# A nanobody against a Lokiarchaeota cofactor biosynthesis protein

The starting design was a 120-residue nanobody modelled against a dinitrogenase iron-molybdenum cofactor biosynthesis domain-containing protein from a Candidatus Lokiarchaeota archaeon.

Starting design: QVQLVESGGGMVQPGGSLRLSCAASGFTFSDYIMSWVRRAPGKGPEWVSSILSGGSITLYADSVKGRFTISRDNAKNTLYLQMNSLKPEDTALYYCAKERFTTSGAYDDWGQGTQVTVSS

Target, possibly a single domain of the protein: MDIIAIPSHRKGGLNEIVYPKFGKCDSFTFITLDNNEITQVKVIENSAAEETRSRGTLAAKIVRNNRAEKLIVSKLGPNASMALNSLKIKTYRAPAGKILVKDLVALYLKGKLKITSSKDLIVDPDQE

The two are predicted to dock like this:
Amino acid sequence: MDIIAIPSHRKGGLNEIVYPKFGKCDSFTFITLDNNEITQVKVIENSAAEETRSRGTLAAKIVRNNRAEKLIVSKLGPNASMALNSLKIKTYRAPAGKILVKDLVALYLKGKLKITSSKDLIVDPDQE
Amino acid sequence: QVQLVESGGGMVQPGGSLRLSCAASGFTFSDYIMSWVRRAPGKGPEWVSSILSGGSITLYADSVKGRFTISRDNAKNTLYLQMNSLKPEDTALYYCAKERFTTSGAYDDWGQGTQVTVSS
Repeated sequence: MDIIAIPSHRKGGLNEIVYPKFGKCDSFTFITLDNNEITQVKVIENSAAEETRSRGTLAAKIVRNNRAEKLIVSKLGPNASMALNSLKIKTYRAPAGKILVKDLVALYLKGKLKITSSKDLIVDPDQE
Repeated sequence: QVQLVESGGGMVQPGGSLRLSCAASGFTFSDYIMSWVRRAPGKGPEWVSSILSGGSITLYADSVKGRFTISRDNAKNTLYLQMNSLKPEDTALYYCAKERFTTSGAYDDWGQGTQVTVSS
């Protein structure tokens, strides 16, 4: 059993768009996989998005508290990267552009996404 | 009840072009990843290309990259494959396939295929 977190727009879920920035997403969509099949989809509002301090660290705790061991995302802040690494959450790079959550899960299941060091997902150091 | 009907195959000289179509019915087309799979004479099935549900993400086998373009029209429930710079090794029966939602590389349904023959 494998649980993957995906930052999502609005109410999240399989039919919503992936949110590119980790800490500022509206919600996290958690996908439970068993034998390469989706067995559960759970969406958690990102309460960290409204914080002015420690947003990335708080978002990483939301991911860990929902038992996700994997995160698929385009962009991280430095604090998020450090927190995700400390929590041993593996990161995968999401492709650029507008993509549905279900399509990102499909790319993962097809082996088209590679484990990527969280440091390689950090945007400009002056950003969260 | 699921139906996938391929068309657009034919005989063409090397370097030529063909456009394949697949008319889909019996399911919500826009919910599924759609693929082209081909079977050359005496060989097993070979994955050619996939297009994800939203239509913006496309995947290609190395052997067809740069020559083939997959597309879909979700309003018309139709899948397409534009094949350019065709080679004799592209000769095969081409199938339209509806991929399982879990995307483990399994196909729930596919059509009867359309024959593409590239010969001088």

Residues are numbered sequentially along each chain, not by an antibody scheme. The binder sat across the target helix that carries Lys102 to Lys110. In CDR2, its Leu52, Ile57 and Leu59 gathered around target Leu107, while its Ser53 and Gly54 hydrogen-bonded to target Asp103. Binder Asp31 in CDR1 and Glu99 in CDR3 formed salt bridges with target Lys102 and Lys110, respectively. Further along CDR3, Phe101 rested on target Leu14 and Thr102 on target Glu37.

All structures and binding changes here were predicted by computation, not measured.

## Step 1: S104P

Relative to the starting design, S104P improved predicted binding. Serine at this CDR3 position had only grazed target Asn36, whereas proline lay against Ala106 and Leu109 on the target helix. Its compact, nonpolar ring probably suited that patch and may also have steadied the loop. This variant became the parent, the best design so far, on which the next edits were made.

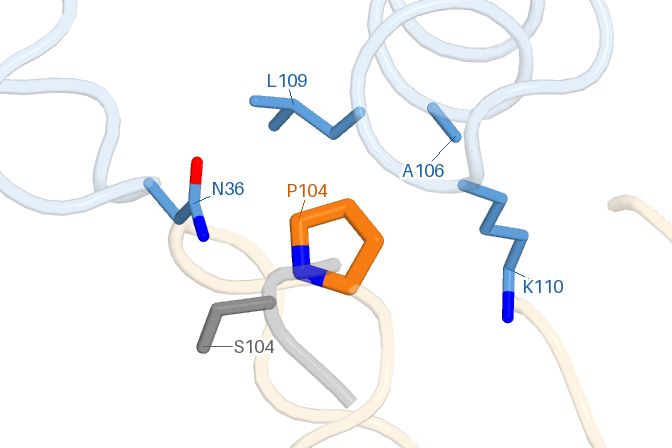
S104P near target Asn36, Ala106 and Leu109, with the old binder laid onto the new pose, the old side chain gray, the new one orange and target residues blue. Throughout, dashed lines are the polar contacts of just the one model drawn; the discussion ignores those that don't recur across predictions.

## Step 2: L52S

With L52S in place, the binder was predicted to fall far short of the parent. The CDR2 leucine had pressed against target Asp103 and Leu107, and the variant had no reliable pose from which to read new contacts. Small, polar serine probably could not cover the target leucine in the same way.

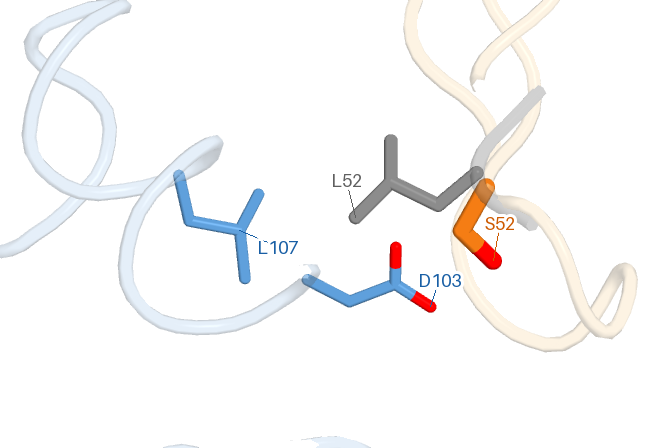
L52S laid onto the parent's pose, beside target Asp103 and Leu107.

## Step 3: L52E

As for L52E, predicted binding suffered badly. The variant could not be placed on the target with confidence. Glutamate has more reach than serine, but in the parent's pose it would put a negative charge beside target Asp103 and nonpolar Leu107, probably a poor match for both.

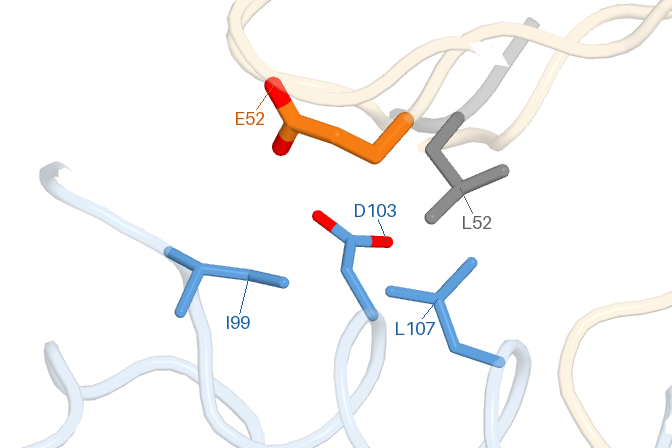
L52E with target Ile99, Asp103 and Leu107.

## Step 4: P104F

Relative to the parent, modelled binding deteriorated with P104F. Phenylalanine kept proline's contacts with target Ala106 and Leu109, reached target Ile38, and made a backbone-to-backbone hydrogen bond with target Asn36. These added contacts do not explain the loss. Proline's restraint on the loop may have mattered more than extra surface, and it stayed.

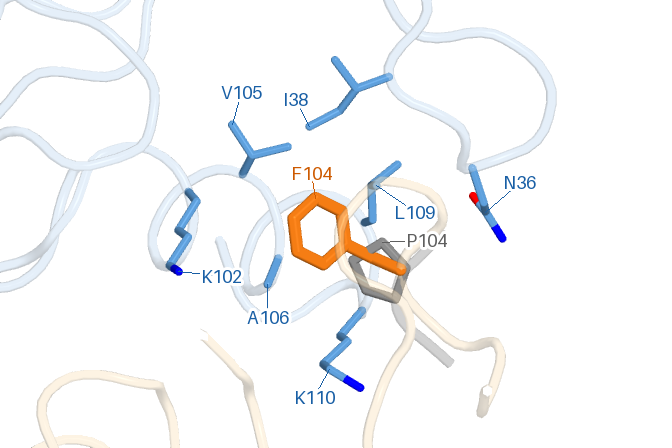
P104F among target residues including Asn36, Ile38, Ala106 and Leu109.

## Step 5: T103S/A106K

With T103S/A106K in place, the binder was predicted to outbind the parent. In CDR3, residue 103 only brushed target Asn36 and Glu37 both before and after, and residue 106 had no lasting target contact as alanine or lysine. The contacts leave the gain unexplained, and neither edit can be credited alone. Both were carried forward.

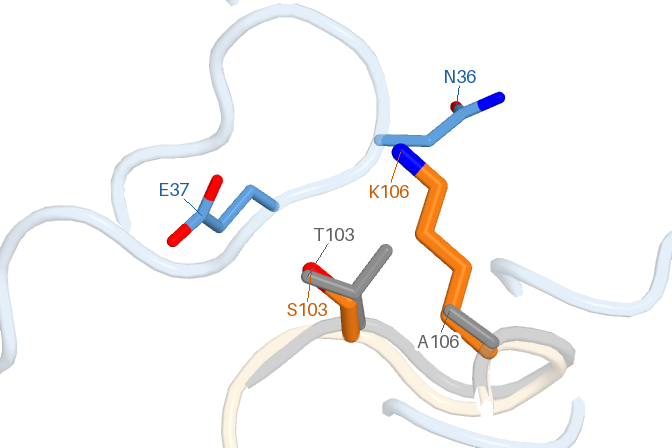
T103S/A106K with target Asn36 and Glu37.

## Step 6: F101I

In the case of F101I, computed binding improved. The CDR3 phenylalanine had leaned on target Leu14 and Lys102, while isoleucine made only glancing contact with those two and target Ile38. Lighter contact is no obvious reason for a gain, though a smaller hydrophobic side chain may have let the loop settle more comfortably. The edit joined the parent.

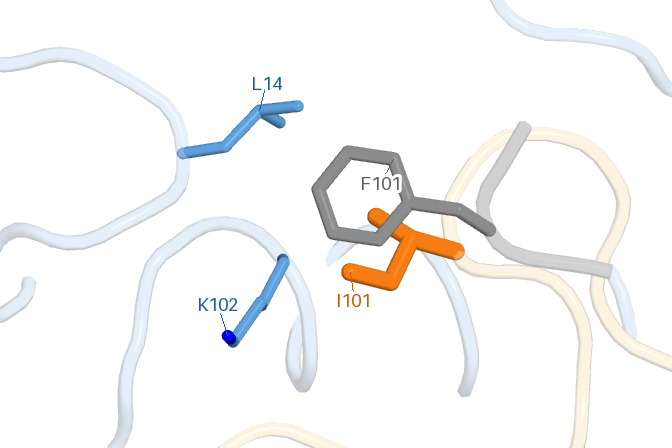
F101I beside target Leu14 and Lys102.

## Step 7: L59E

Compared with the parent, predicted binding deteriorated sharply with L59E. The CDR2 leucine had touched target Leu107, Lys110 and Lys112. Glutamate formed a salt bridge with target Lys110 and stayed against Lys112, but lost Leu107. The new charge pair apparently could not repay the lost nonpolar packing, even with two lysines close by.

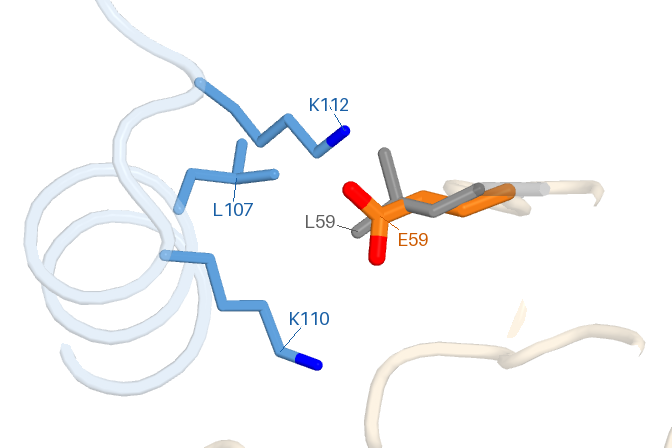
L59E with target Leu107, Lys110 and Lys112.

## Step 8: I57L

With I57L in place, the binder was expected to underperform the parent. Isoleucine in CDR2 had spanned target Ile99 and Leu107, but leucine held only Ile99. Since the two side chains are isomers, the position of the branch probably decided how well each fitted.

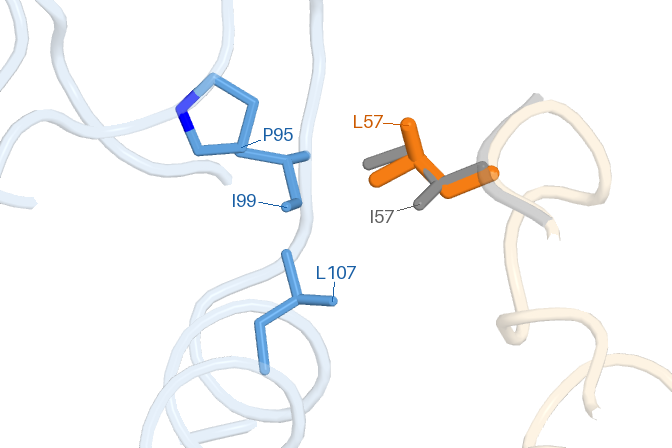
I57L with target Pro95, Ile99 and Leu107.

## Step 9: S50N

As for S50N, modelled binding suffered heavily. Serine and asparagine at this CDR2 position both just skimmed target Lys110, so the contacts do not account for the drop. One possibility is that there was too little room for the larger amide.

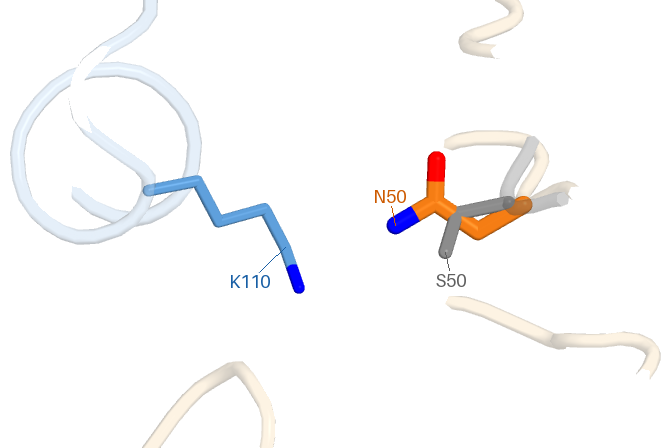
S50N beside target Lys110.

## Step 10: S103T/P104S

Relative to the parent, predicted binding deteriorated greatly with S103T/P104S, which restored two starting CDR3 residues. Threonine gained a hydrogen bond to target Glu37, while serine lay against target Leu109 and Lys110 instead of Ala106 and Leu109. Elsewhere, two backbone hydrogen bonds disappeared, from binder Asp31 to target Lys102 and from binder Thr102 to target Ile38. This fits the idea that proline organized the loop, although the two edits were not separated here.

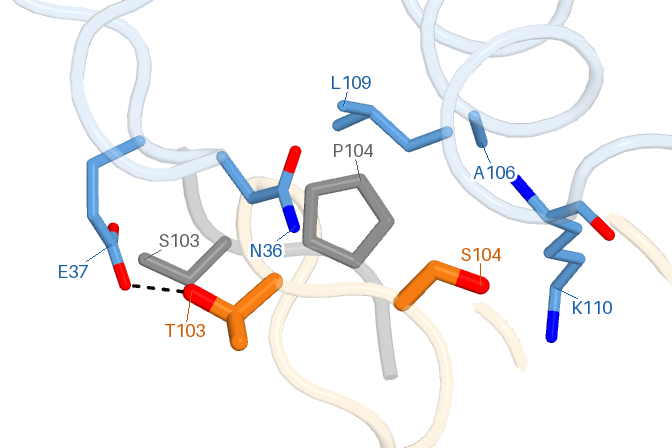
S103T/P104S with target Asn36, Glu37, Ala106, Leu109 and Lys110.

## Step 11: T102N

With T102N in place, the binder was predicted to trail the parent. Both CDR3 residues lay against target Ile38 and made the same backbone-to-backbone hydrogen bond with it, so the contacts offer no explanation. Threonine's branched shape may better favor the extended backbone needed beside a target strand.

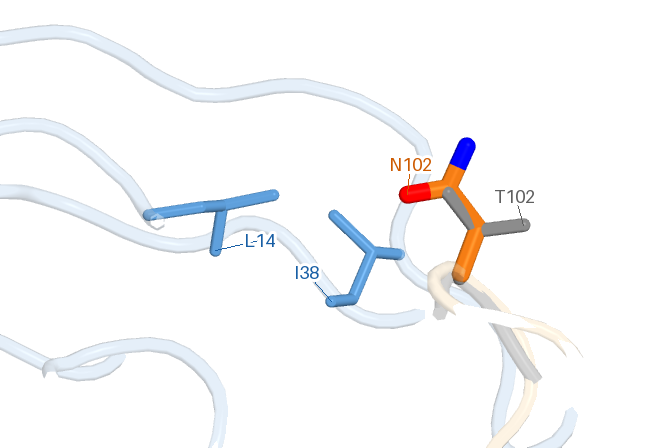
T102N with target Leu14 and Ile38.

## Step 12: D31W/I57M

In the case of D31W/I57M, computed binding suffered. Tryptophan in CDR1 retained the backbone hydrogen bond to target Lys102. Methionine in CDR2 kept target Leu107 but traded Ile99 for Pro95. New packing also appeared between binder Ile33 and target Asp103, and between binder Leu52 and target Ile99. Losing a negative charge near a lysine or introducing a more flexible side chain could have outweighed those additions, but neither edit was tested alone.

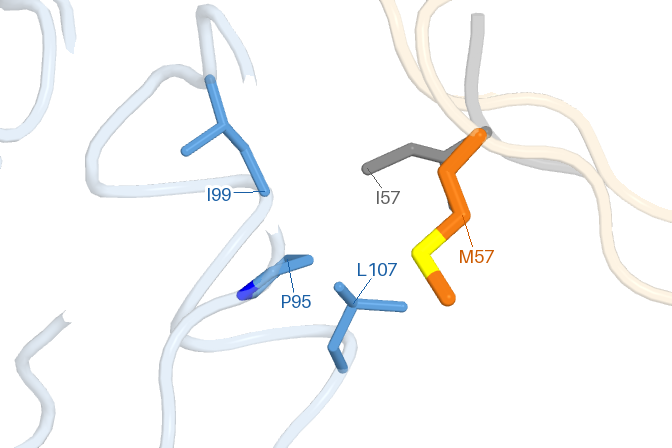
The I57M edit with target Pro95, Ile99 and Leu107.

## Step 13: L59K/P104L

Compared with the parent, predicted binding fell steeply with L59K/P104L, and no dependable pose emerged. In the parent, binder Leu59 had met target Leu107, Lys110 and Lys112, and binder Pro104 had met target Ala106 and Leu109. The new lysine may have been repelled by the target's lysines, while replacing proline may have loosened CDR3. Either or both could have contributed.

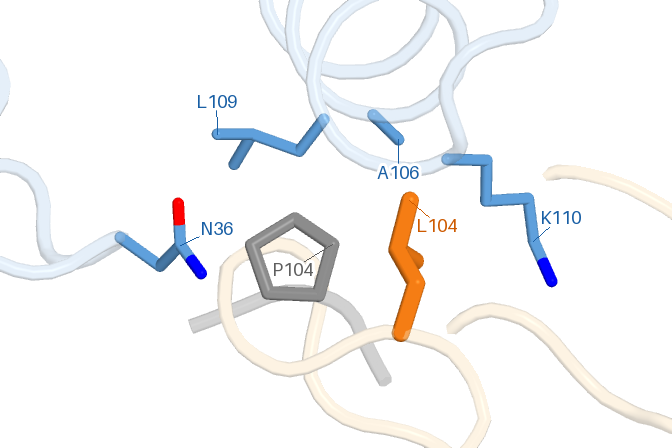
The P104L edit with target Asn36, Ala106, Leu109 and Lys110.

## Step 14: L52T/L59A

With L52T/L59A in place, the binder was predicted to underperform the parent by a wide margin. Both CDR2 leucines had contacted target Leu107, and the variant's placement was too uncertain to assign contacts. Shortening both side chains probably removed much of the hydrophobic cover over the target helix.

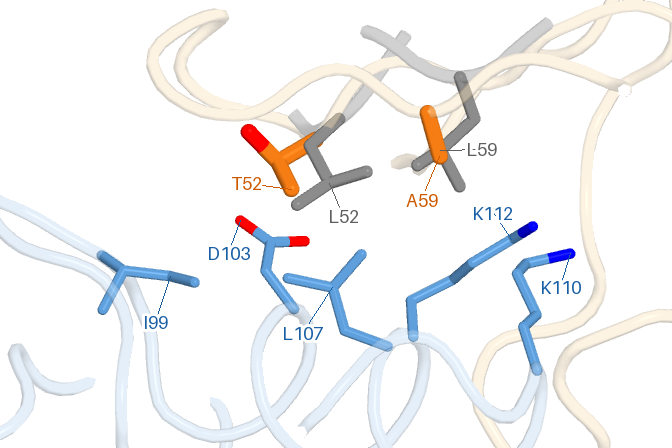
L52T/L59A with target Ile99, Asp103, Leu107, Lys110 and Lys112.

## Step 15: E99D

As for E99D, modelled binding suffered severely. The CDR3 glutamate had formed a salt bridge with target Lys110, whereas the variant found no convincing pose. Aspartate has the same charge but is one methylene shorter, which suggests that reach mattered here.

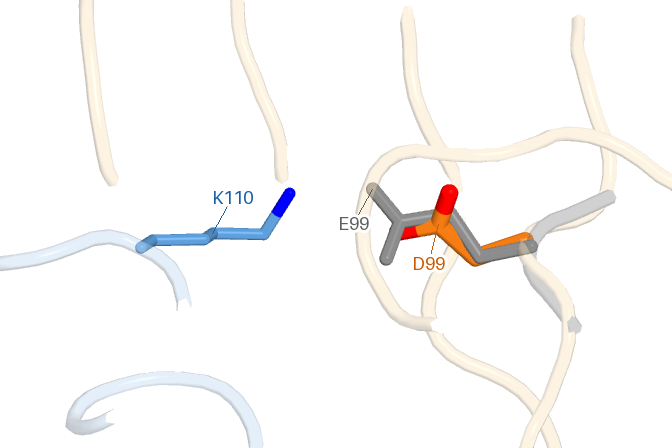
E99D beside target Lys110.

## Step 16: L52I/I57L

Relative to the parent, predicted binding deteriorated with L52I/I57L. Binder residue 52 kept target Asp103 but exchanged Leu107 for Ile99, and binder residue 57 moved from target Ile99 and Leu107 to Pro95. The likely cost was that neither still touched target Leu107. I57L had already been unfavorable alone, so the share due to L52I is unclear.

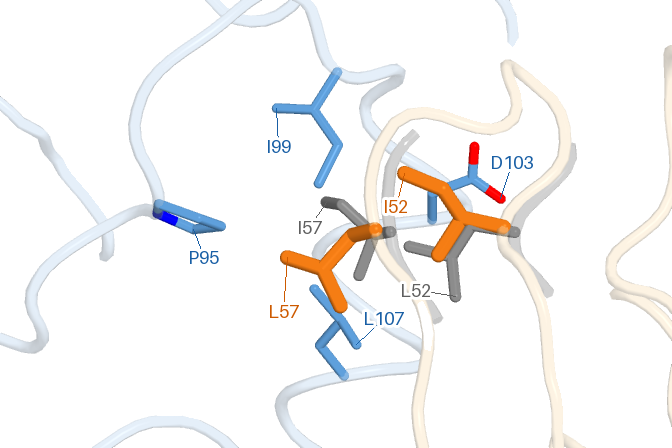
L52I/I57L with target Pro95, Ile99, Asp103 and Leu107.

## The final design

The best design was the parent established in step 6, carrying F101I/T103S/S104P/A106K, all in CDR3. It was predicted to bind far better than the starting design, and its interface was modelled with confidence.

Final sequence: QVQLVESGGGMVQPGGSLRLSCAASGFTFSDYIMSWVRRAPGKGPEWVSSILSGGSITLYADSVKGRFTISRDNAKNTLYLQMNSLKPEDTALYYCAKERITSPGKYDDWGQGTQVTVSS

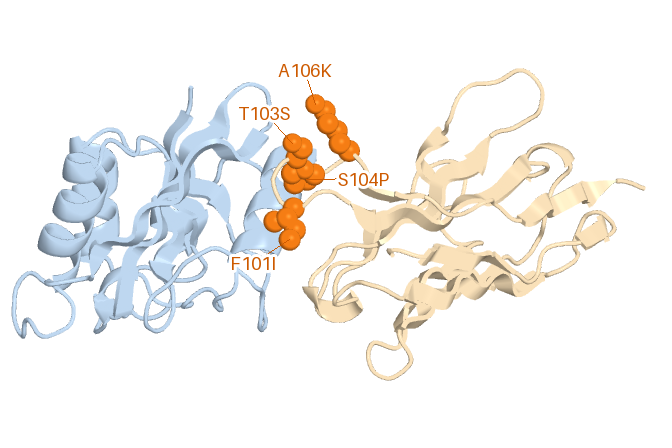
The final complex, with the target pale blue, the binder pale orange and the side chains that differ from the start as orange spheres.

## What this target wants from a binder

The predictions favored a closely fitted hydrophobic cluster around target Leu107, made of binder Leu52, Ile57 and Leu59. Polar contacts flanked it: binder Glu99 reached target Lys110, binder Ser53 hydrogen-bonded to target Asp103, and binder Asp31 made a backbone hydrogen bond with target Lys102.

In CDR3, they favored Pro104 against target Ala106 and Leu109, Thr102 alongside target Ile38, and isoleucine over phenylalanine at position 101. Binder Ser103 and Lys106 were supported only as a pair.

The predictions argued against shrinking or charging the CDR2 leucines, changing the branching at binder position 57, replacing its Ser50 with asparagine, shortening its Glu99 or giving up the proline. Extra contacts alone were a poor guide, since several variants gained them and still lost predicted binding.